Client: I have a helical minibinder designed against the regulatory protein RecX from Barnesiella.

Target sequence, possibly a single domain: MAKILTPPEALHRAAALCSSAEHCLADIREKLARWGVTEADSRTIIERLVQERFIDEQRYATAFVKDKFRFSGWGRIKMRYALQQKHIGNGDIEGALATLDEEQYAQRLLELMQAKARTIADDNPETRRAKLFRFATSRGFESNLIFNVLKQIEP

Starting design: MSEKEKLEKELKEIEKKLEFLEKLRAINADINYALYKLMKKNGVSEKTIKKMIKIFDKILEPLFETVFKLSKRKREVERKLKELEKQ

Co-folded model of the target and the binder:
């Protein structure tokens, strides 16, 4: 059974969450709703969290992009749409994506595709390239980059 | 129908949709790879190939968006079912 919080309790708990990790507005709204906070009180709580810099969507987007790049192996296409679903503004999304170093980004894709290639049993080079392309698109990498990296792995 | 049964039915529907979307994404990737190869083999200009590559990525966009929306709903349904099992 979900526990109902008073607005002061919800503010305190939300501030504590934001202090331990970055959160976006959408995530905090969802938590407030689960805690039984009205829409009006949620708006007030969120305004205070933003005013006091507990929530900063540019900070959130940057942390998200770096985390998904480093630990989940996502490409920018997938990251962009995940952040759009969280209602992050386009400026913050593109600013966050721009923090990725292009050489490190391409190198990460190469590493992911090399690891995948070791699991492909097919001997036919064309079949292997098609499967690698399918894999890399599933991770949300741009097709032009995938084709460039494919030349390095399966020329 | 009980709330548990409604949530279980919804979870099954979401899982079927996610499975379909993954198949669709995979087929799209295979088609795009085949198109790229055909263009290269037939000497299509690099300018035209670059335009087509952008279309490949554009088609992928709504698939990711839909997958993210369904995945979020799936997690919510799973959480509610887990809460019901603890009662």
């Amino acid at each position: 059974m979900a526990k109902i919080l008073t607005p002061p309790e919800a503010l305190h708990r939300a501030a504590a969450l934001c202090s331990s990790a970055e959160h976006c507005l959408a995530d905090i709204r969802e938590k407030l709703a689960r805690w039984g906070v009205t829409e009006a009180d949620s708006r007030t709580i969120i305004e205070r969290l933003v005013q006091e810099r507990f929530i900063d969507e540019q900070r959130y987007a940057t942390a998200f992009v770096k985390d998904k790049f480093r630990f989940s192996g996502w490409g920018r296409i997938k990251m962009r749409y995940a952040l759009q679903q969280k209602h992050i503004g386009n400026g913050d999304i593109e600013g966050a994506l721009a923090t990725l170093d292009e050489e490190q980004y391409a190198q990460r894709l190469l590493e992911l595709m090399q690891a995948k290639a070791r699991t492909i049993a097919d001997d036919n080079p064309e079949t292997r390239r098609a499967k690698l392309f399918r894999f890399a698109t599933s991770r949300g990498f741009e097709s032009n980059l995938i084709f460039n990296v494919l030349k390095q792995i399966e020329p | 129908m009980s709330e548990k049964e409604k949530l279980e039915k919804e979870l099954k529907e979401i899982e079927k949709k996610l499975e379909f979307l993954e198949k669709l994404r995979a087929i799209n990737a295979d088609i795009n790879y085949a198109l790229y190869k055909l263009m290269k083999k037939n000497g299509v200009s690099e300018k035209t190939i670059k335009k087509m590559i952008k279309i490949f990525d554009k088609i992928l966009e709504p698939l990711f968006e839909t997958v993210f929306k369904l995945s979020k709903r799936k997690r919510e349904v799973e959480r509610k079912l887990k809460e019901l099992e603890k009662q």

How does it sit?

Consultant: The structures and binding verdicts here are all computed, and none has been tested by experiment. The binder lays two helices against RecX. On helix 1, Ala29 and Tyr33 rest on the target's Phe133, while Asp30 forms a salt bridge with its Arg134. On helix 2, Asp57 hydrogen-bonds to the target's Ser143, and Phe64 and Phe68 cover the patch around its Lys78 and Tyr81. This design is our reference until a mutant beats it.

Client: What does A26D do? Ala26, on helix 1, lies against the target's Arg134.

Consultant: Predicted binding is essentially unchanged, so the reference stays. Asp26 touches the same arginine but forms no salt bridge, which may be why the complementary charge earns nothing.

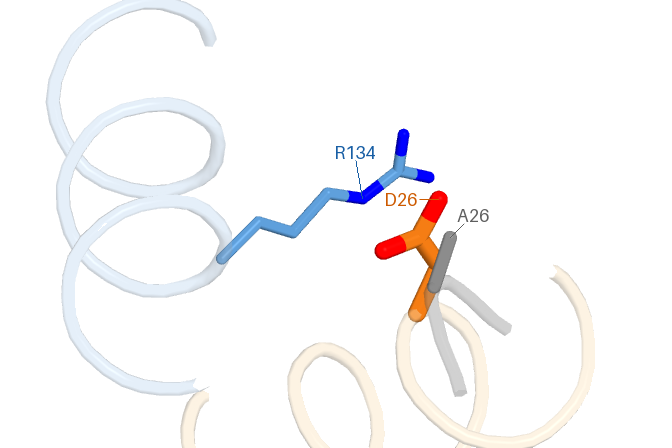
A26D beside the target's Arg134, with the old side chain gray, the new one orange and target residues blue. Here and below, any dashes link polar atoms that lie close in one sampled model; the text goes by what most predictions agree on, which may be fewer bonds.

Client: And A26L/E61I? That pairs the same position with Glu61 on helix 2, which leans on the target's Tyr81 and hydrogen-bonds to it.

Consultant: This mutant is inferior by the score. Both new side chains keep their neighbors, but isoleucine cannot hydrogen-bond to Tyr81, and the binder's Arg25 and Tyr33 lose bonds to the target's Thr137 and Arg129, respectively. Those polar losses may be the cost, though either replacement could be responsible.

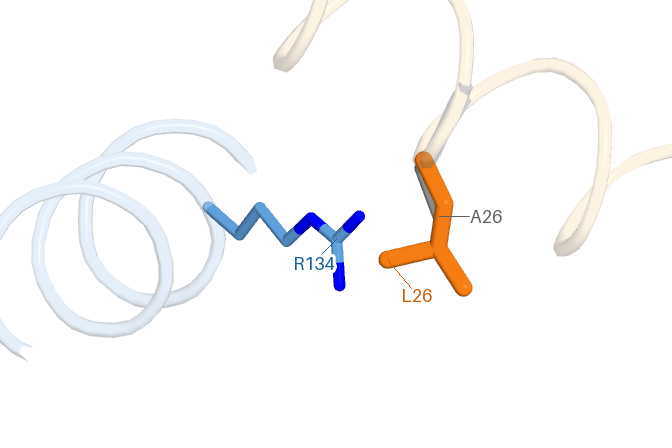
A26L with the target's Arg134.

Client: What about R25Q/R79Y? On helix 1, Arg25 hydrogen-bonds to the target's Thr137 and Arg134 backbone and touches its Ser138. On helix 2, Arg79 lies against the target's Arg34.

Consultant: The pair is predicted to strengthen binding and becomes the reference. Gln25 has no lasting contact, Tyr79 rests on Arg34, and the binder's Ala29 and Leu60 now reach Thr137. Tyrosine plausibly keeps the packing while removing repulsion between positive charges, but the credit cannot be divided between the replacements.

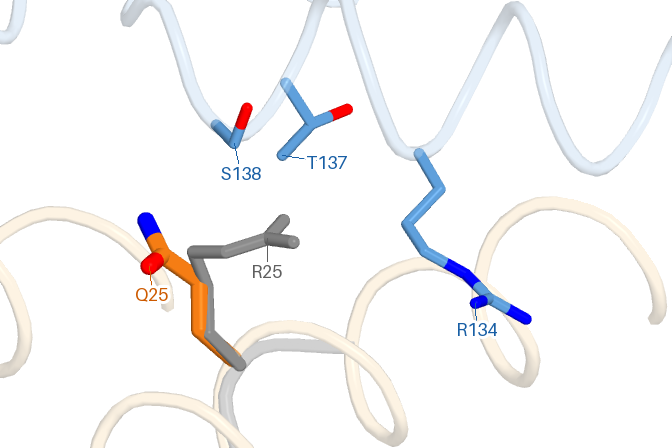
R25Q with the target's Arg134, Thr137 and Ser138.

Client: How does D57L fare? Asp57, on helix 2, touches the target's Ile77 and Glu142 and hydrogen-bonds to both the backbone and side chain of its Ser143.

Consultant: Predicted binding is far weaker, and the mutant has no reliable placement on RecX. Leucine is close to aspartate in size but cannot accept hydrogen bonds, so the link to Ser143 is probably an anchor.

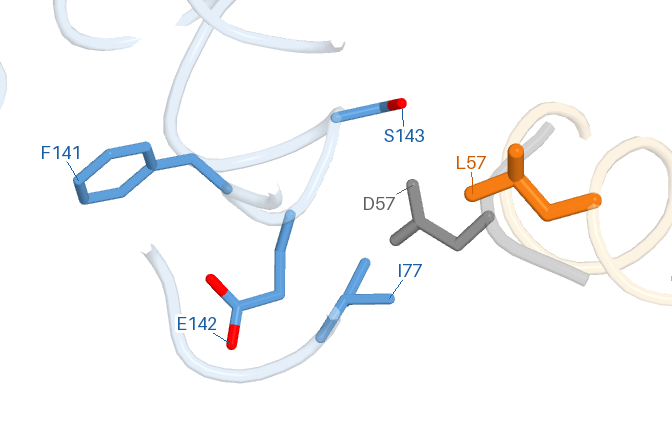
D57L overlaid on the reference pose, with the target's Ile77, Phe141, Glu142 and Ser143.

Client: Take D30T/L60A. Asp30 on helix 1 has the salt bridge to the target's Arg134, and Leu60 on helix 2 meets its Thr137.

Consultant: Together they are predicted to diminish binding sharply. Neither new residue stays in touch with RecX. Threonine has no charge to pair with arginine, and alanine is presumably too short to reach Thr137. Which loss matters more is unresolved.

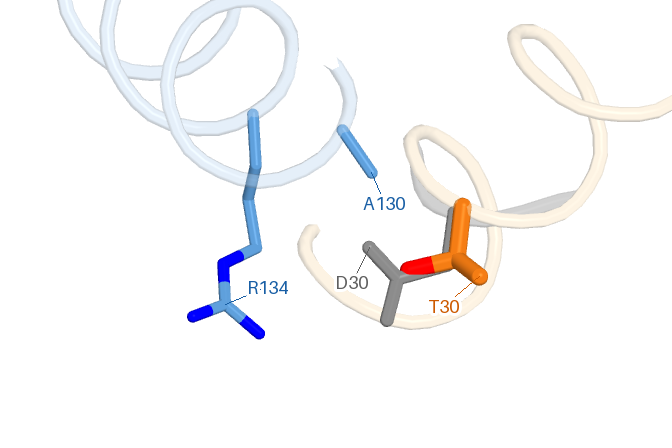
D30T with the target's Ala130 and Arg134.

Client: And A29R/R75H? Ala29, on helix 1, is tucked against the target's Phe133, Arg134 and Thr137. Arg75, on helix 2, has no regular partner.

Consultant: This one is greatly inferior by the score, and its position on RecX is uncertain. I suspect Arg29, which brings a long, positive side chain into a small space beside Arg134, although R75H may contribute.

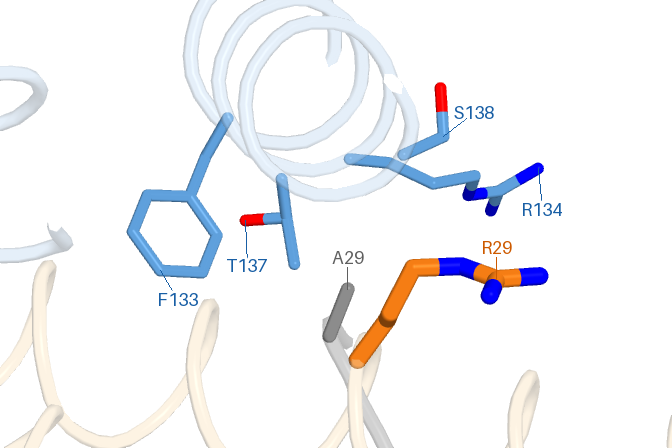
A29R overlaid on the reference pose, with the target's Phe133, Arg134, Thr137 and Ser138.

Client: What happens with A26K/F56W? Ala26 still touches the target's Arg134, and Phe56, on helix 2, contacts its Ser143 and Phe147.

Consultant: The combination is predicted to weaken binding severely. Lys26 lies against Arg134, while Trp56 keeps Phe147 but loses Ser143. Lysine may be repelled by the arginine, or the larger ring may fit poorly. This mutant cannot distinguish the two.

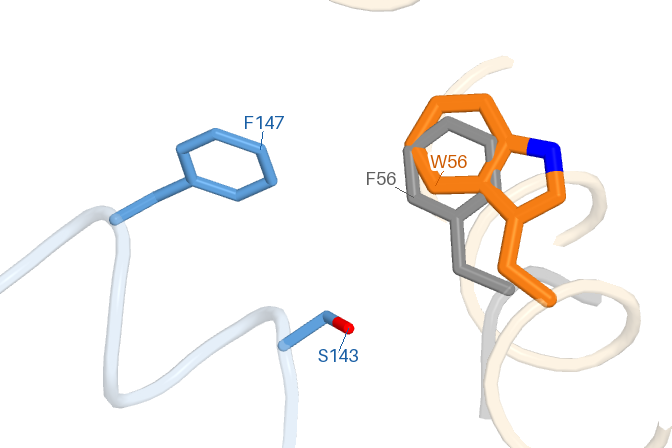
F56W with the target's Ser143 and Phe147.

Client: Consider I53K/F64L, both on helix 2. Ile53 sits on the target's Ser143, Asn144 and Phe147, and Phe64 spans its Ile77, Lys78, Tyr81 and Gly140.

Consultant: Predicted binding is weaker. Lys53 retains its neighbors and adds a hydrogen bond to Asn144, but Leu64 reaches only Ile77. The binder's Phe56 and Leu60 also lose touch with RecX. Giving up the broad aromatic ring is a likely cause, though not an isolated one.

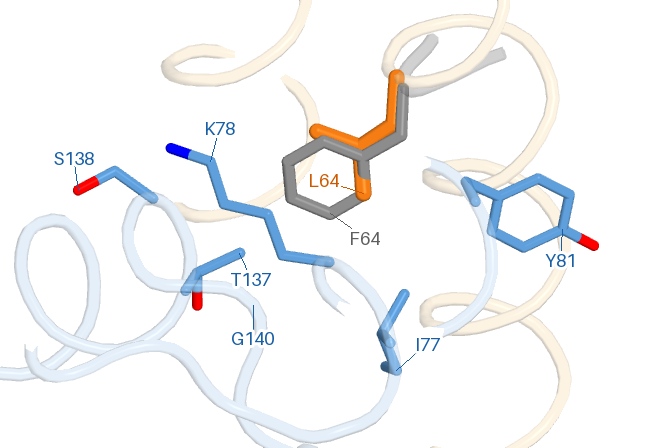
F64L with the target's Ile77, Lys78, Tyr81, Thr137, Ser138 and Gly140.

Client: What of E83Q? Glu83, near the end of helix 2, only grazes the target's Ala2.

Consultant: It is about level by the score, and the reference keeps Glu83. Glutamine makes the same faint contact, suggesting that charge matters little at this edge.

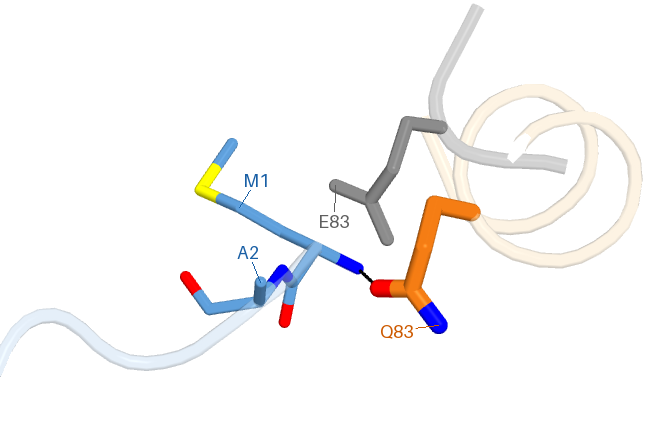
E83Q with the target's Met1 and Ala2.

Client: How about D57T? Here Asp57 touches the target's Ile77 and Glu142 and bonds to its Ser143.

Consultant: It is predicted to diminish binding drastically, with no trustworthy pose. Threonine is polar, but its short, branched side chain probably cannot reproduce the hydrogen bonds of a carboxylate.

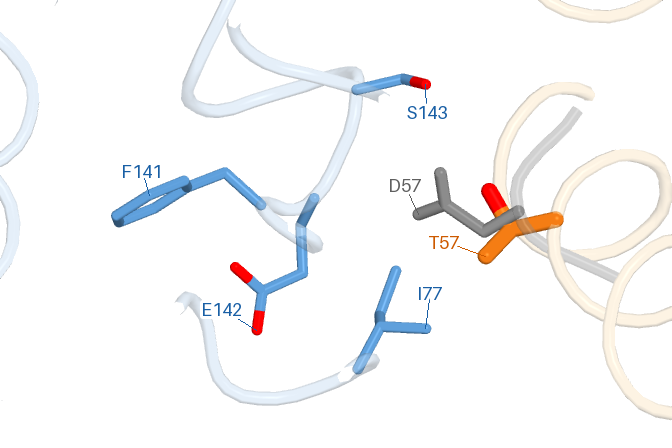
D57T with the target's Ile77, Phe141, Glu142 and Ser143.

Client: And K69Q? In the reference, Lys69 on helix 2 just brushes the target's Gln85.

Consultant: Predicted binding is much weaker. Gln69 brushes the same residue. Elsewhere, the binder's Phe56 leaves the target's Ser143 and Phe147, while the binder's Tyr33 and Lys37 gain packing on the target's Glu126. These shifts do not readily explain so large a drop.

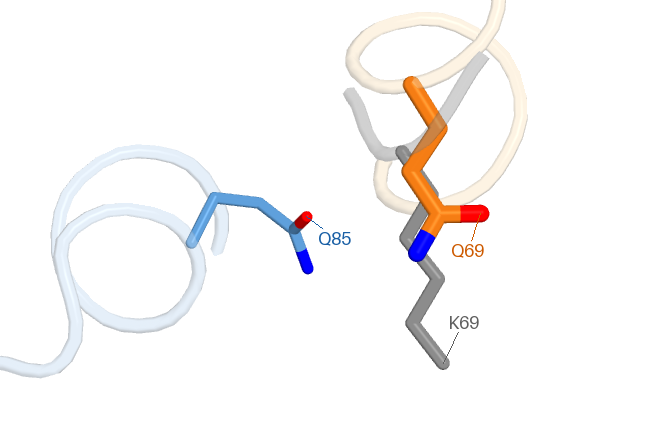
K69Q with the target's Gln85.

Client: What does Q25M do? Gln25, on helix 1, has no persistent contact with RecX.

Consultant: It is predicted to boost binding, so Met25 joins Tyr79 in the new reference. Methionine has no persistent contact either. The binder's Asn32 gains a hydrogen bond to the target's Ser143, while the binder's Phe56 loses its contacts, so that loss alone need not be harmful. The benefit may be indirect, perhaps from methionine's preference for helices, but the contacts do not settle it.

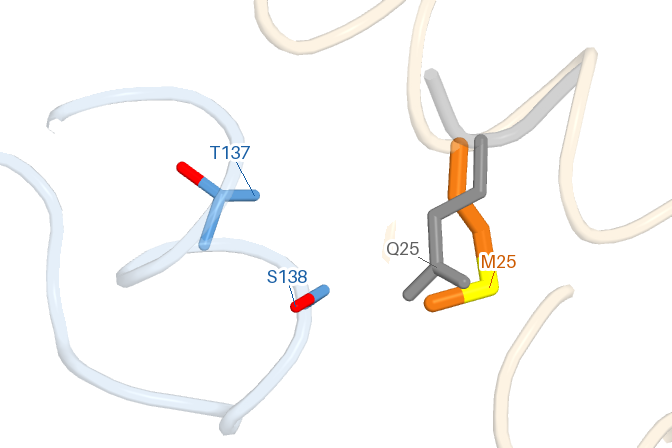
Q25M with the target's Thr137 and Ser138.

Client: What about D57T on this reference? Asp57 now packs against the target's Ile77 and Ser143, still bonding to that serine's backbone and side chain.

Consultant: The mutant is far inferior by the score. This time it has a pose, in which Thr57 touches only Ile77. The binder's Ile53 also loses the target's Asn144, and its Tyr79 loses the target's Arg34. As with leucine, the missing bonds to Ser143 are the likeliest explanation.

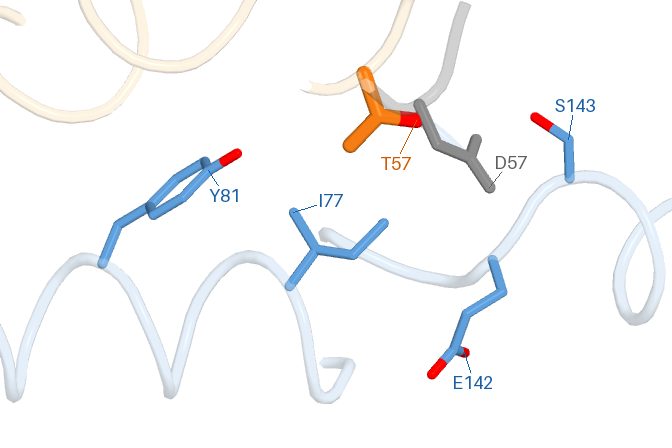
D57T with the target's Ile77, Tyr81, Glu142 and Ser143.

Client: Take N32H/E65K. Asn32, on helix 1, touches the target's Phe133 and bonds to its Ser143. Glu65, on helix 2, rests on its Tyr81.

Consultant: These are predicted to weaken binding. His32 contacts Phe133 and the target's Phe147 but drops the serine bond, while Lys65 stays on Tyr81. Either the lost bond or the reversed charge could matter.

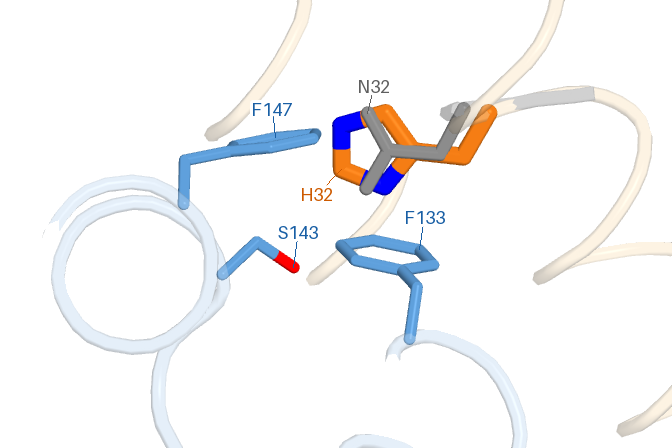
N32H, from the double mutant, with the target's Phe133, Ser143 and Phe147.

Client: And N32H alone, starting from the same Asn32 contacts with the target's Phe133 and Ser143?

Consultant: Predicted binding is weaker here too, so E65K is not needed for a decline. Histidine again gains Phe147 and loses Ser143. The compact amide's hydrogen bond appears to be worth more than extra ring contact.

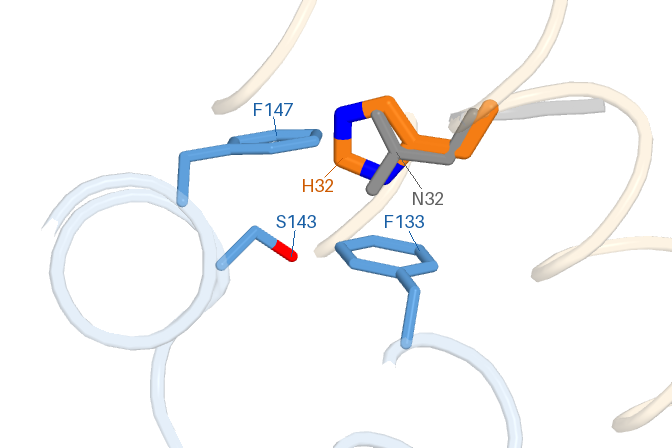
N32H with the target's Phe133, Ser143 and Phe147.

Client: How does L60H/E61S fare? On helix 2, Leu60 meets the target's Thr137, and Glu61 both touches and hydrogen-bonds to its Tyr81.

Consultant: It is inferior by the score, by a wide margin. Yet His60 still meets Thr137, and Ser61 keeps both interactions with Tyr81. Farther away, the binder's Tyr79 loses the target's Arg34. Burying a polar histidine could be costly, but the contacts do not reveal which replacement does the damage.

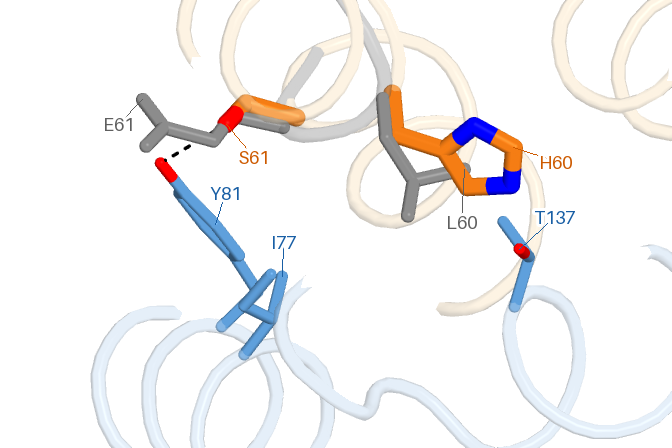
L60H/E61S with the target's Ile77, Tyr81 and Thr137.

Client: And A29I? Ala29 remains nestled against the target's Phe133, Arg134 and Thr137.

Consultant: It is predicted to weaken binding greatly, and no dependable pose emerges. Isoleucine adds bulk without charge, so crowding is the likely problem. That would also fit the mutant containing Arg29.

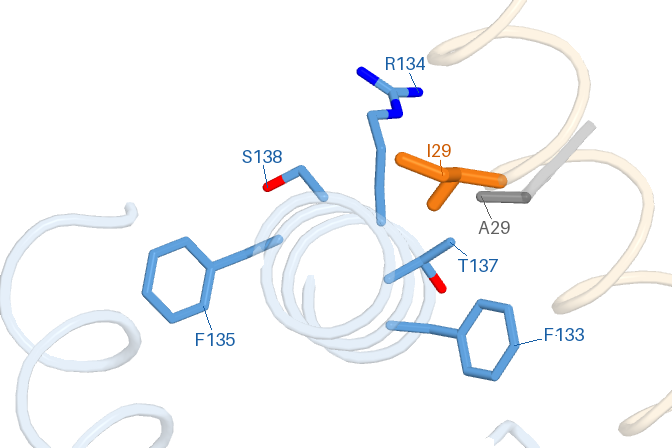
A29I overlaid on the reference pose, with the target's Phe133, Arg134, Phe135, Thr137 and Ser138.

Client: Which design is best overall?

Consultant: The one that differs from the start by R25M/R79Y. It is far superior by the score, and its interface is modelled with confidence.

Final design: MSEKEKLEKELKEIEKKLEFLEKLMAINADINYALYKLMKKNGVSEKTIKKMIKIFDKILEPLFETVFKLSKRKREVEYKLKELEKQ

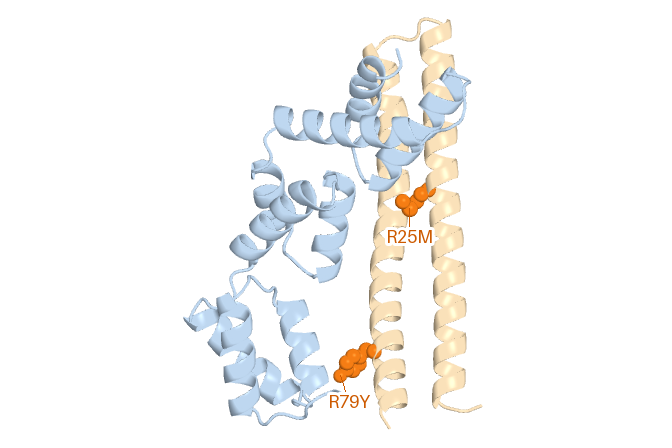
The final complex, with RecX pale blue, the binder pale orange and side chains that differ from the start as orange spheres.

Client: So what does this target want from a binder?

Consultant: Most clearly, the predictions favor precise polar partners for the target's Ser143, namely binder Asp57 and Asn32, and a small residue at binder position 29, where helix 1 lies close to the target's Phe133, Arg134 and Thr137.

With less certainty, since these were changed in pairs, they favor acidic Asp30 facing the target's Arg134, hydrophobic Leu60 on its Thr137, Glu61 and aromatic Phe64 on its Tyr81, and uncharged Tyr79 beside its Arg34. The binder's Tyr33 and Phe68 also pack widely, though neither was varied. Methionine is preferred to glutamine at binder position 25, and Lys69 is worth keeping, both for unclear reasons. Asp26 and Gln83 are tolerated in the binder without gain.

The predictions argue against bulk at binder position 29, leucine or threonine at 57, histidine at 32 and, more tentatively, positive charges beside the target's arginines.